# A nanobody against barrier-to-autointegration factor-like protein

On barrier-to-autointegration factor-like protein from Bilateria, the starting nanobody covered a largely nonpolar helical surface and the neighbouring loops, which carry several acidic side chains.

Target sequence: MSSTSQKHRNFVSEPMGDKPVTALSGIGEVLGERLERQGFDKAYVVLGQFLLLRKDEELFTEWLKDTTHANVHQADSCTQCLRDWCNAFL

Starting nanobody sequence: EVQLVESGGGLVQPGRSLTLSCAASGFLSDRDFLGWYRQAPGKQRELVAAIIRDFTNYADSVKGRFTISRDNAKNSIYLQMNSLRPEDTALYYCARINIHSRDGRRVWGQGTQVTVSS

This is the structural model for those sequences.
């Protein structure tokens, strides 16, 4: 059984606007700082990477794990968060 | 409401360059996601270049050859395509996503054809 976090529900319930990368499910302060170092400081920048790799979602999940050292749960949470946001707003 | 019109496509030989233009009617925020997509026959539309504020990113297949840019004074974005290959043949679309609206809708242009052939 799986469920979505409150963080996930909060993110997908509204436009992302200028929200920081740490608003994404699975991305806390440590992973957020690692993303920031690579130029990904806002959720909308990570959306761009997700869309560039959306042809195969496992590529985004692997990119996130490689880039941030996220565990599989953290990376899958973020991927699901972006997918659901896109389905709701795109 | 934003409307997008692409231009600059054509038939070119491999190794040549083209510049695509996308003119917007209506307001483009600096925070709008702007991108160039392409769709080859029988394939899904894919994002090849994106620009948000100062951040740019590219699909691996075009890195080092394509450059996205914007000109706020002309309300336009561009795609400079160098070292063109037959695999770049596609209908190229400009797109905008409004990340601040509940409708978050992706707006497309009608596309401009790029054909790379001898």
């Amino acid at each position: 059984m799986s469920s979505t976090s409150q963080k996930h529900r909060n993110f997908v319930s509204e436009p992302m606007g200028d929200k920081p990368v740490t608003a994404l499910s699975g991305i806390g302060e440590v992973l957020g700082e690692r993303l920031e170092r690579q130029g990904f400081d806002k959720a909308y920048v990570v959306l761009g990477q997700f869309l560039l790799l959306r042809k195969d979602e496992e590529l985004f999940t692997e990119w996130l794990k490689d880039t941030t050292h996220a565990n599989v749960h953290q990376a899958d949470s973020c991927t699901q968060c972006l997918r659901d946001w896109c389905n709701a707003f795109l | 409401e934003v409307q997008l019109v692409e231009s600059g496509g054509g038939l070119v030989q491999p190794g040549r360059s083209l510049t695509l233009s996308c003119a917007a009617s209506g307001f483009l925020s600096d925070r709008d996601f702007l991108g160039w997509y392409r769709q080859a026959p029988g394939k899904q539309r894919e994002l090849v270049a994106a620009i948000i504020r100062d951040f740019t990113n590219y699909a691996d297949s075009v890195k080092g050859r394509f450059t996205i840019s914007r000109d706020n004074a002309k309300n336009s974005i561009y795609l400079q395509m160098n070292s063109l290959r037959p695999e770049d043949t596609a209908l190229y679309y400009c797109a905008r996503i409004n990340i601040h609206s509940r409708d978050g809708r992706r707006v497309w242009g009608q596309g401009t054809q790029v054909t790379v052939s001898s």

Residues are numbered sequentially along each chain, not by an antibody scheme. The target's helices presented Tyr44, Val45, Gly48, Gln49, Leu51 and Leu52 to the binder's framework and its CDR1 and CDR2 loops, while CDR3 lay along the target's stretch from Ser13 to Gly17.

All structures, and all judgements of stronger, weaker or unchanged binding, came from computation rather than measurement. Each round made substitutions in the incumbent, the best design up to that point.

## Round 1: Arg102Leu

Arg102, in the binder's CDR3, hydrogen-bonded to the backbone of target Ser13 and rested against Glu14 and Pro15. With leucine, predicted affinity fell sharply. No reliable binding arrangement emerged, but leucine's side chain cannot donate a hydrogen bond, so an anchor for CDR3 may have been lost.

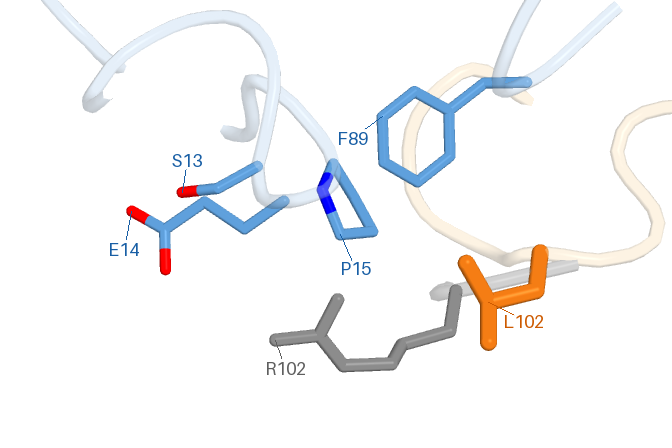
Arg102Leu is shown with the old side chain in gray, the new one in orange, and target Ser13, Glu14, Pro15 and Phe89 in blue. Throughout, dashed lines are the polar contacts of just the one model drawn; a bond that most other predictions lack is treated as absent in the text.

## Round 2: Tyr58Leu + Ser101Thr

Tyr58 in CDR2 only grazed target Leu52, as Ser101 in CDR3 did target Pro15. The pair was predicted to be damaging. Both new residues kept the same marginal contacts, which leaves the loss unexplained and neither substitution singled out.

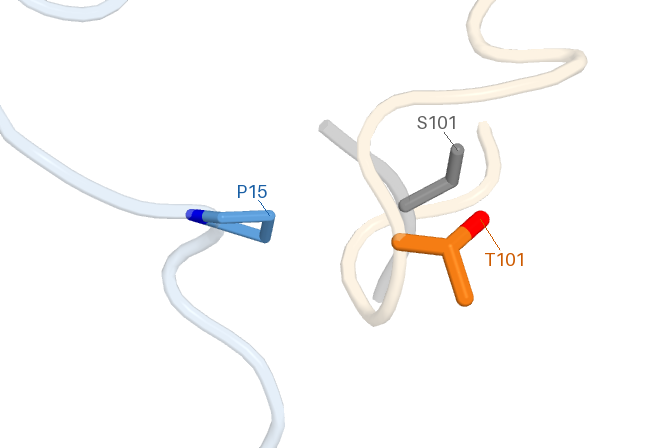
Ser101Thr is shown beside target Pro15.

## Round 3: Phe33Tyr

Phe33 in CDR1 lay against target Gly48 and Leu51. Adding a hydroxyl to its ring was predicted to be severely damaging. The binder could no longer be placed with confidence, perhaps because this nonpolar patch poorly accommodates an extra polar group.

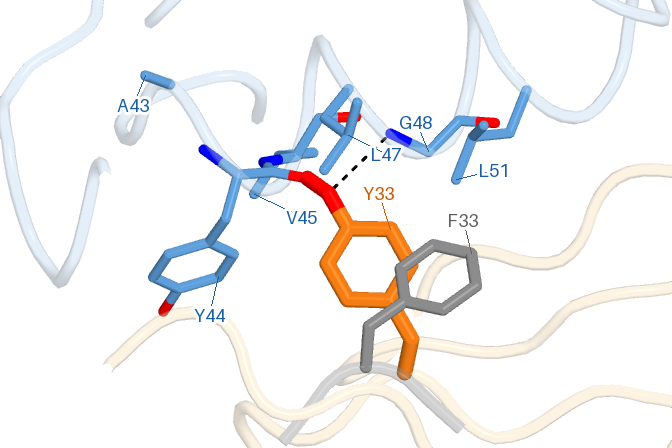
Phe33Tyr appears among target residues including Tyr44, Gly48 and Leu51.

## Round 4: Ser101Phe

The binder's small Ser101, which just brushed target Pro15, became phenylalanine. Predicted affinity fell steeply, and the complex had no dependable model. A residue with little target contact can still matter, and a bulky ring here may have disturbed the shape of CDR3.

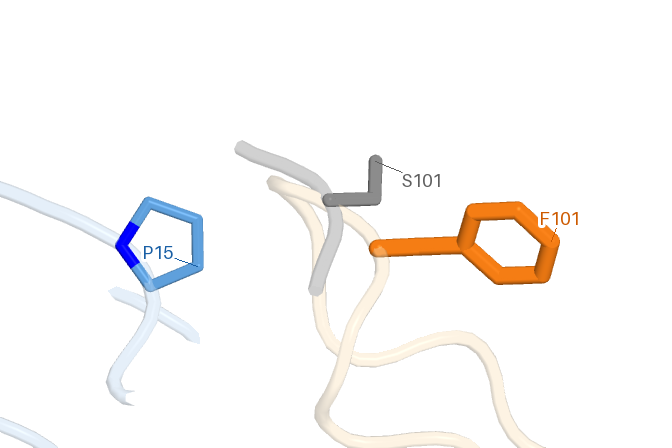
Ser101Phe is drawn next to target Pro15.

## Round 5: Arg31Tyr

Arg31 in CDR1 formed a salt bridge with target Asp18. Tyrosine in its place was predicted to be damaging. It hydrogen-bonded to the same aspartate and leaned against it, but a neutral side chain probably complemented this acidic spot less well than a positive one.

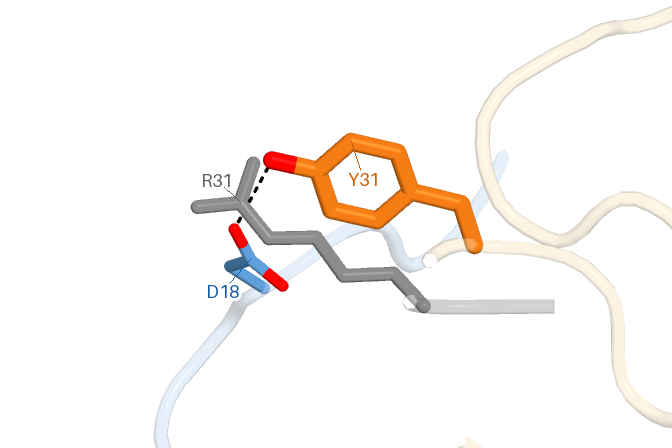
Arg31Tyr is shown with target Asp18.

## Round 6: Ile99Trp

Ile99 in CDR3 made backbone-to-backbone hydrogen bonds with target Met16 and Gly17, and nestled against both and target Tyr44. Tryptophan brought a large fall in predicted affinity. No trustworthy pose was found, possibly because so large a ring was hard to fit while preserving the backbone pairing.

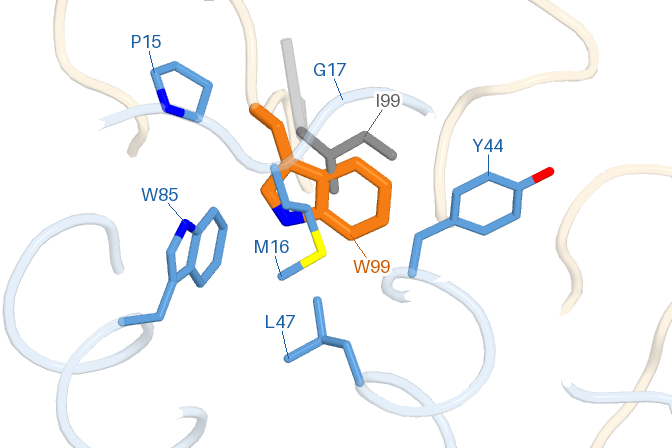
Ile99Trp is laid onto the earlier design's pose, near target Met16, Gly17, Tyr44 and Trp85.

## Round 7: Arg102Pro

Proline replaced the binder's Arg102, which had engaged target Ser13, Glu14 and Pro15. Predicted affinity fell. Only the contact with target Pro15 survived. Like leucine, proline cannot supply arginine's hydrogen bond, a plausible cost in both cases, although the penalty here was smaller.

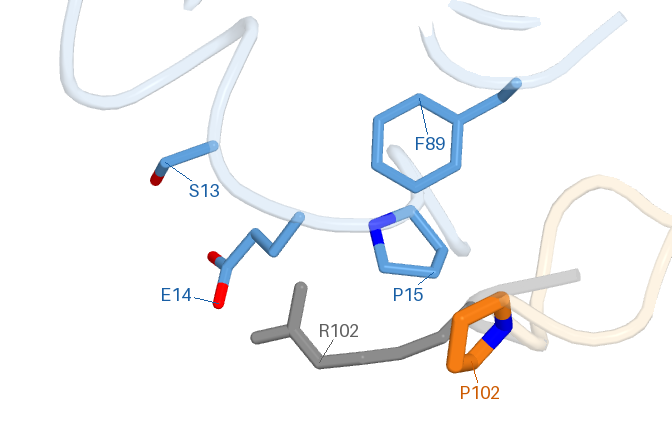
Arg102Pro appears with target Ser13, Glu14, Pro15 and Phe89.

## Round 8: Asn57Tyr

Asn57 in CDR2 hydrogen-bonded to target Gln49 and sat against target Leu52. The change to tyrosine was predicted to be highly damaging. The binding geometry became uncertain; a long, rigid aromatic side chain may have been too much for the space beside the helix.

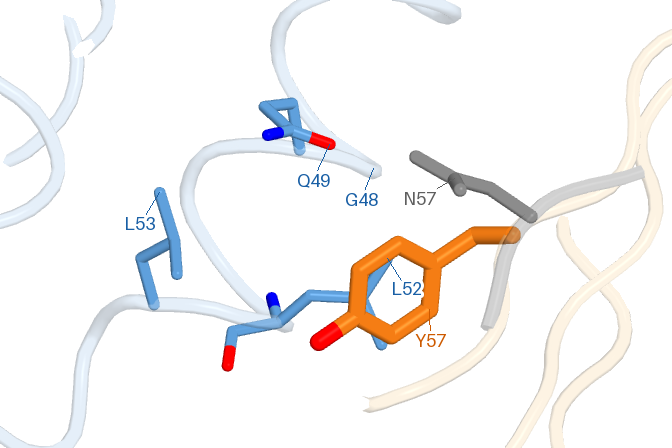
Asn57Tyr is overlaid on the earlier design's pose, with target Gly48, Gln49, Leu52 and Leu53.

## Round 9: Ala59Arg + Gly104Leu

Ala59 in CDR2 had only a glancing contact with target Leu52, and Gly104 in CDR3 with target Phe89. When both were enlarged, predicted affinity fell sharply. With no convincing model of the complex, crowding or the loss of glycine's backbone freedom are only possibilities. The starting design remained the incumbent.

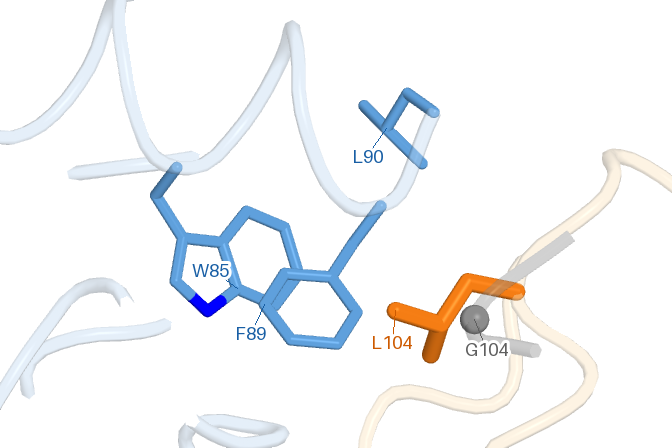
Gly104Leu is shown near target Trp85, Phe89 and Leu90.

## Round 10: Phe55His + His100Phe

Phe55 in CDR2 rested on target Phe40 and Val45, and His100 in CDR3 on target Gly17. Predicted affinity rose, and both substitutions were carried forward.

His55 kept the contact with target Val45 and added a hydrogen bond to target Asp41. Phe100 spread over target Gly17 and Asp18, and binder Arg53 gained a salt bridge to that aspartate. A polar ring may suit the acidic border of the helix, and a flat nonpolar ring the backbone exposed at a glycine, but the gain cannot be assigned to either alone.

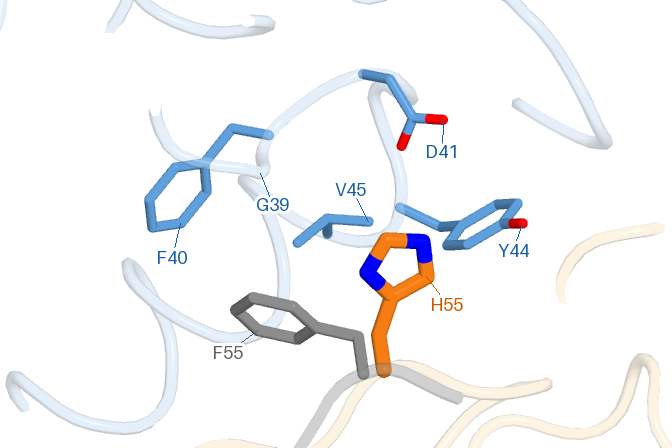
Phe55His is drawn with target residues including Phe40, Asp41 and Val45.

## Round 11: Ile99Trp + Arg106Trp

In the new incumbent, Ile99 paired with the backbone of target Met16 and Gly17 and touched target Tyr44. Arg106, also in CDR3, sat near the like charge of target Lys55. Two tryptophans were predicted to be damaging.

The binder shifted. Trp99 reached target Tyr44, Leu47, Leu51 and Trp85 but lost the backbone bond to Met16, while Trp106 scarcely met target Leu90. Despite some new contacts elsewhere, the links from binder His55 to target Asp41 and binder Arg53 to target Asp18 disappeared. The added bulk probably cost more in overall fit than it returned in nonpolar contact.

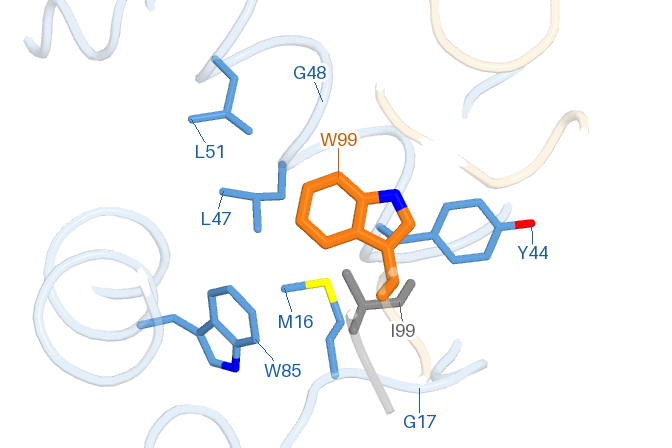
Ile99Trp appears with target Met16, Gly17, Tyr44, Leu47, Leu51 and Trp85.

## Round 12: Phe100Ser + Arg102Ser

Binder Phe100 covered target Gly17 and Asp18, while binder Arg102 held target Ser13 and Pro15. With serine at both positions, predicted affinity fell. The short side chains only skimmed the target and the hydrogen bond to Ser13 was gone, suggesting a looser CDR3 grip to which either substitution could have contributed.

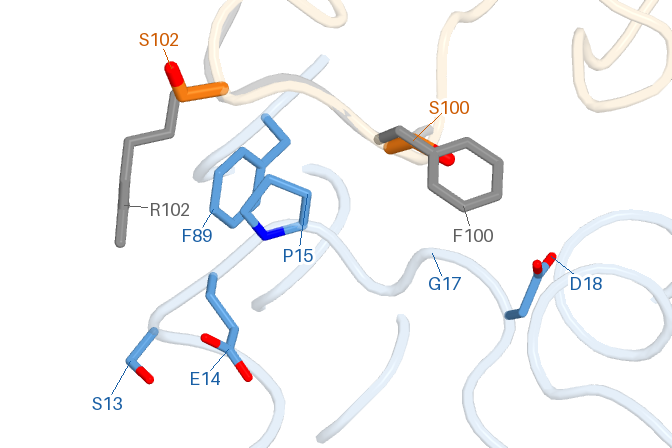
Phe100Ser + Arg102Ser is shown with target Ser13, Glu14, Pro15, Gly17, Asp18 and Phe89.

## Round 13: Phe100Ile

Here only the binder's ring over target Gly17 and Asp18 was replaced. Isoleucine was predicted to be damaging. It made faint contact with target Pro15 and Gly17, and binder Arg53 lost its salt bridge, although binder Arg31 now leaned on target Asp18. Nonpolar character alone seemed insufficient, perhaps because a branched side chain cannot lie flat on this loop.

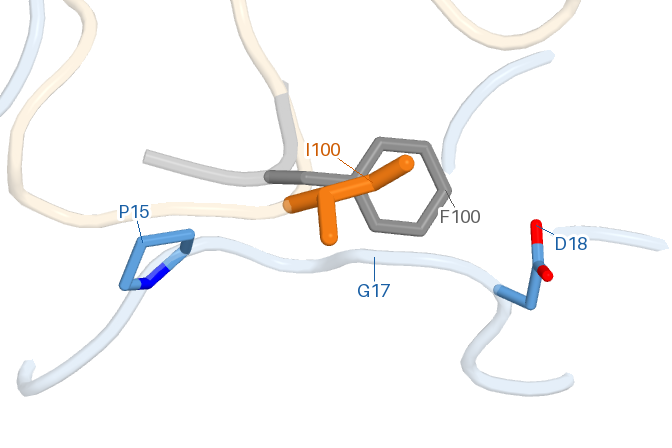
Phe100Ile is drawn beside target Pro15, Gly17 and Asp18.

## Round 14: Ala59Tyr + Ser101Phe

The binder's Ala59 and Ser101 lay at the fringe of the interface, just reaching target Leu52 and Pro15 respectively. Aromatic replacements were predicted to be strongly damaging. Tyr59 settled against target Arg54, while Phe101 gained nothing over serine. Round 4 makes Phe101 a suspect, though Tyr59 was never tested alone.

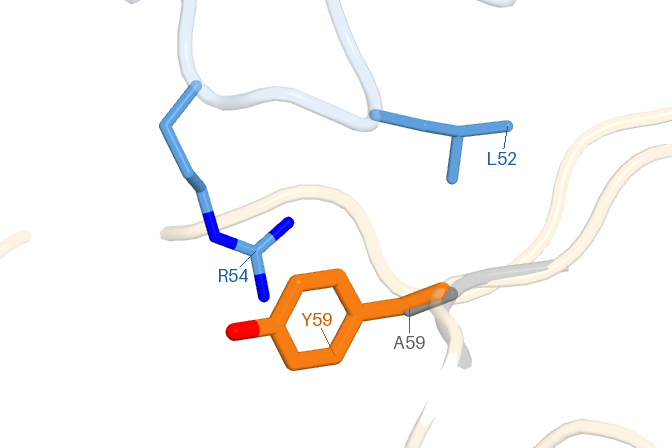
Ala59Tyr is shown with target Leu52 and Arg54.

## Round 15: Phe33Tyr

Binder Phe33, still against target Gly48 and Leu51, became tyrosine, this time alongside the round 10 substitutions. Predicted affinity fell. Tyr33 stayed on target Leu51 and hydrogen-bonded to the backbone of Gly48, but that bond may not have repaid the cost of stripping water from a hydroxyl. The loss was milder than in round 3, yet both backgrounds favored phenylalanine.

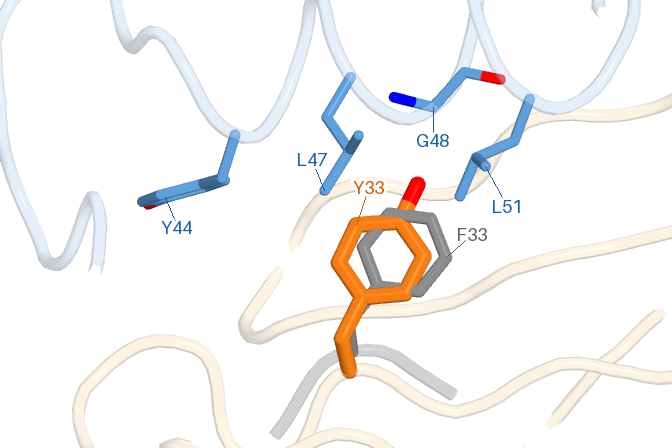
Phe33Tyr appears beside target Tyr44, Leu47, Gly48 and Leu51.

## Round 16: Ile99Leu

Binder Ile99 lay against target Met16 and Tyr44, its backbone bonded to the target loop. Its isomer leucine was predicted to be advantageous and joined the incumbent.

Leu99 preserved the backbone bonds to target Met16 and Gly17, kept the nonpolar contacts and also reached target Trp85. Moving the branch point one carbon outward probably filled the hollow better, without the disruption that accompanied tryptophan.

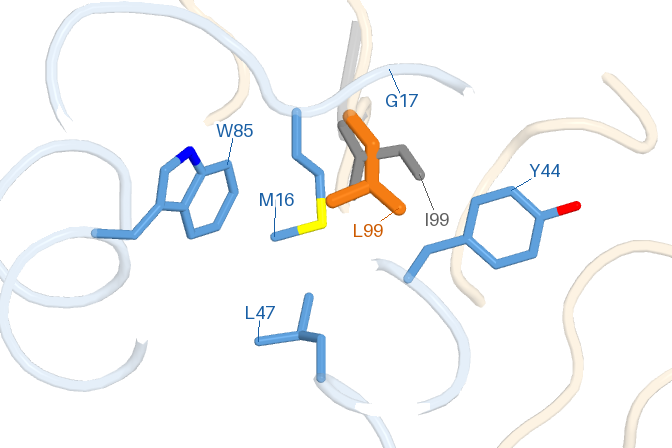
Ile99Leu is shown among target Met16, Gly17, Tyr44, Leu47 and Trp85.

## Round 17: Arg106Asn

Binder Arg106 now sat close to another positive residue, target Arg54. On substitution with neutral asparagine, predicted affinity fell. Asn106 hydrogen-bonded to the backbone of target Phe89, and binder Arg31 gained a salt bridge to target Asp18. These changes look favorable, so the contacts do not account for the result.

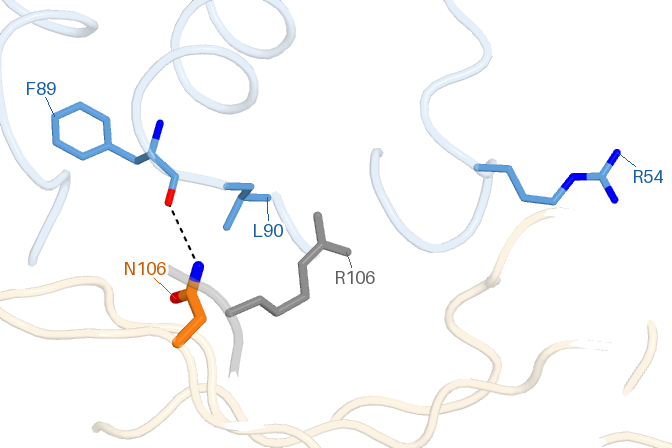
Arg106Asn is drawn with target Arg54, Phe89 and Leu90.

## Round 18: Phe100Met

Flexible methionine replaced the binder's Phe100 over target Gly17 and Asp18. The substitution was predicted to be very damaging.

Met100 retained only the Gly17 contact. Binder Arg31 gained a salt bridge to target Asp18, but hydrogen bonds from binder His55, Asn57 and Leu99 to target Asp41, Gln49 and Met16, respectively, were lost. Together with the serine and isoleucine variants, this suggests that the rigid ring helped seat the binder.

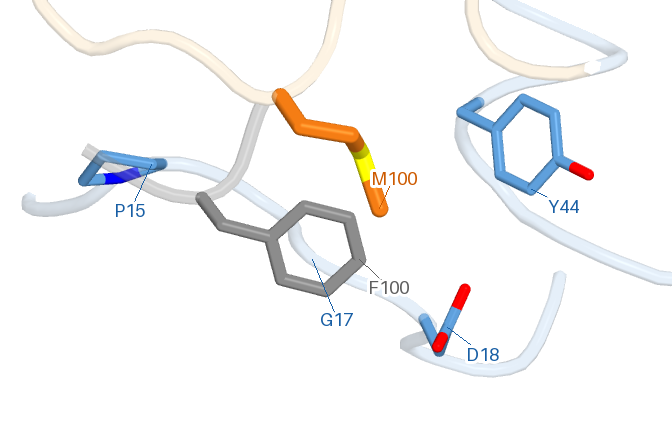
Phe100Met appears with target Pro15, Gly17, Asp18 and Tyr44.

## Round 19: Asn57Leu

Binder Asn57 still hydrogen-bonded to target Gln49 and touched target Leu52. With leucine, predicted affinity rose, and the variant became the incumbent.

Leu57 gave up the hydrogen bond and lay on target Val45 and Gly48 instead. Glycine leaves a shallow depression in a helix surface, which a medium-sized nonpolar side chain could plausibly cover where the longer tyrosine of round 8 may not have fitted.

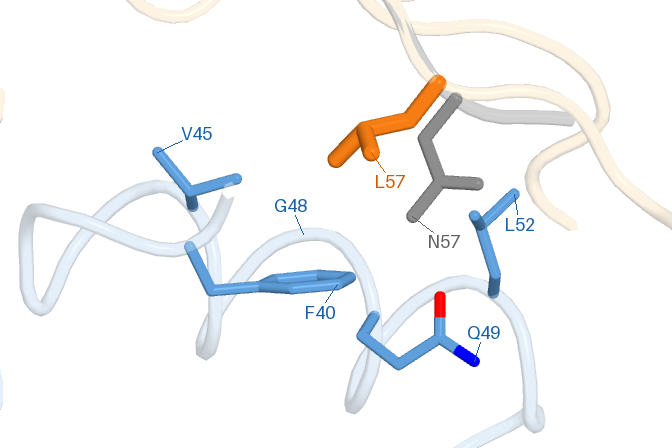
Asn57Leu is shown with target Phe40, Val45, Gly48, Gln49 and Leu52.

## The resulting design

The best design carried Phe55His + Asn57Leu + Ile99Leu + His100Phe. Its predicted affinity was far above that of the starting nanobody, and its interface was modelled with confidence.

Final sequence: EVQLVESGGGLVQPGRSLTLSCAASGFLSDRDFLGWYRQAPGKQRELVAAIIRDHTLYADSVKGRFTISRDNAKNSIYLQMNSLRPEDTALYYCARINLFSRDGRRVWGQGTQVTVSS

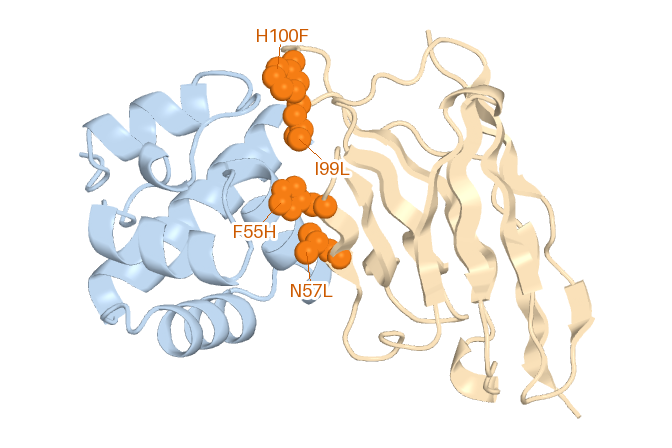
The whole final complex is shown with the target in pale blue, the binder in pale orange, and side chains that differ from the start as orange spheres.

## What this target wants from a binder

On the target's helical surface, the predictions favored closely fitted nonpolar side chains: phenylalanine at binder position 33 and leucine at 57, both over target Gly48. Binder Leu47, Ile52 and Ile97 added nonpolar contacts but were never varied. Histidine at binder position 55 offered a hydrogen bond to target Asp41, though its benefit was not isolated.

Along the target's Ser13 to Asp18 stretch, the predictions favored three features of CDR3. These were leucine at 99, pairing with the target backbone while reaching target Trp85; a flat phenylalanine ring at 100; and arginine at 102, bonded to the backbone of target Ser13. Arginine was also preferred at binder positions 31 and 106, although the former's salt bridge came and went and the latter's role stayed unclear.

The predictions argued against tyrosine at binder positions 33 and 57, tryptophan at 99, non-aromatic residues at 100 and phenylalanine at 101. Larger residues at 59 and 104 also fared badly, but were seen only in paired substitutions. Overall, a new hydrogen bond or extra bulk was no guarantee of higher predicted affinity, and the favored designs refined the fit while keeping CDR3 paired with the target's backbone.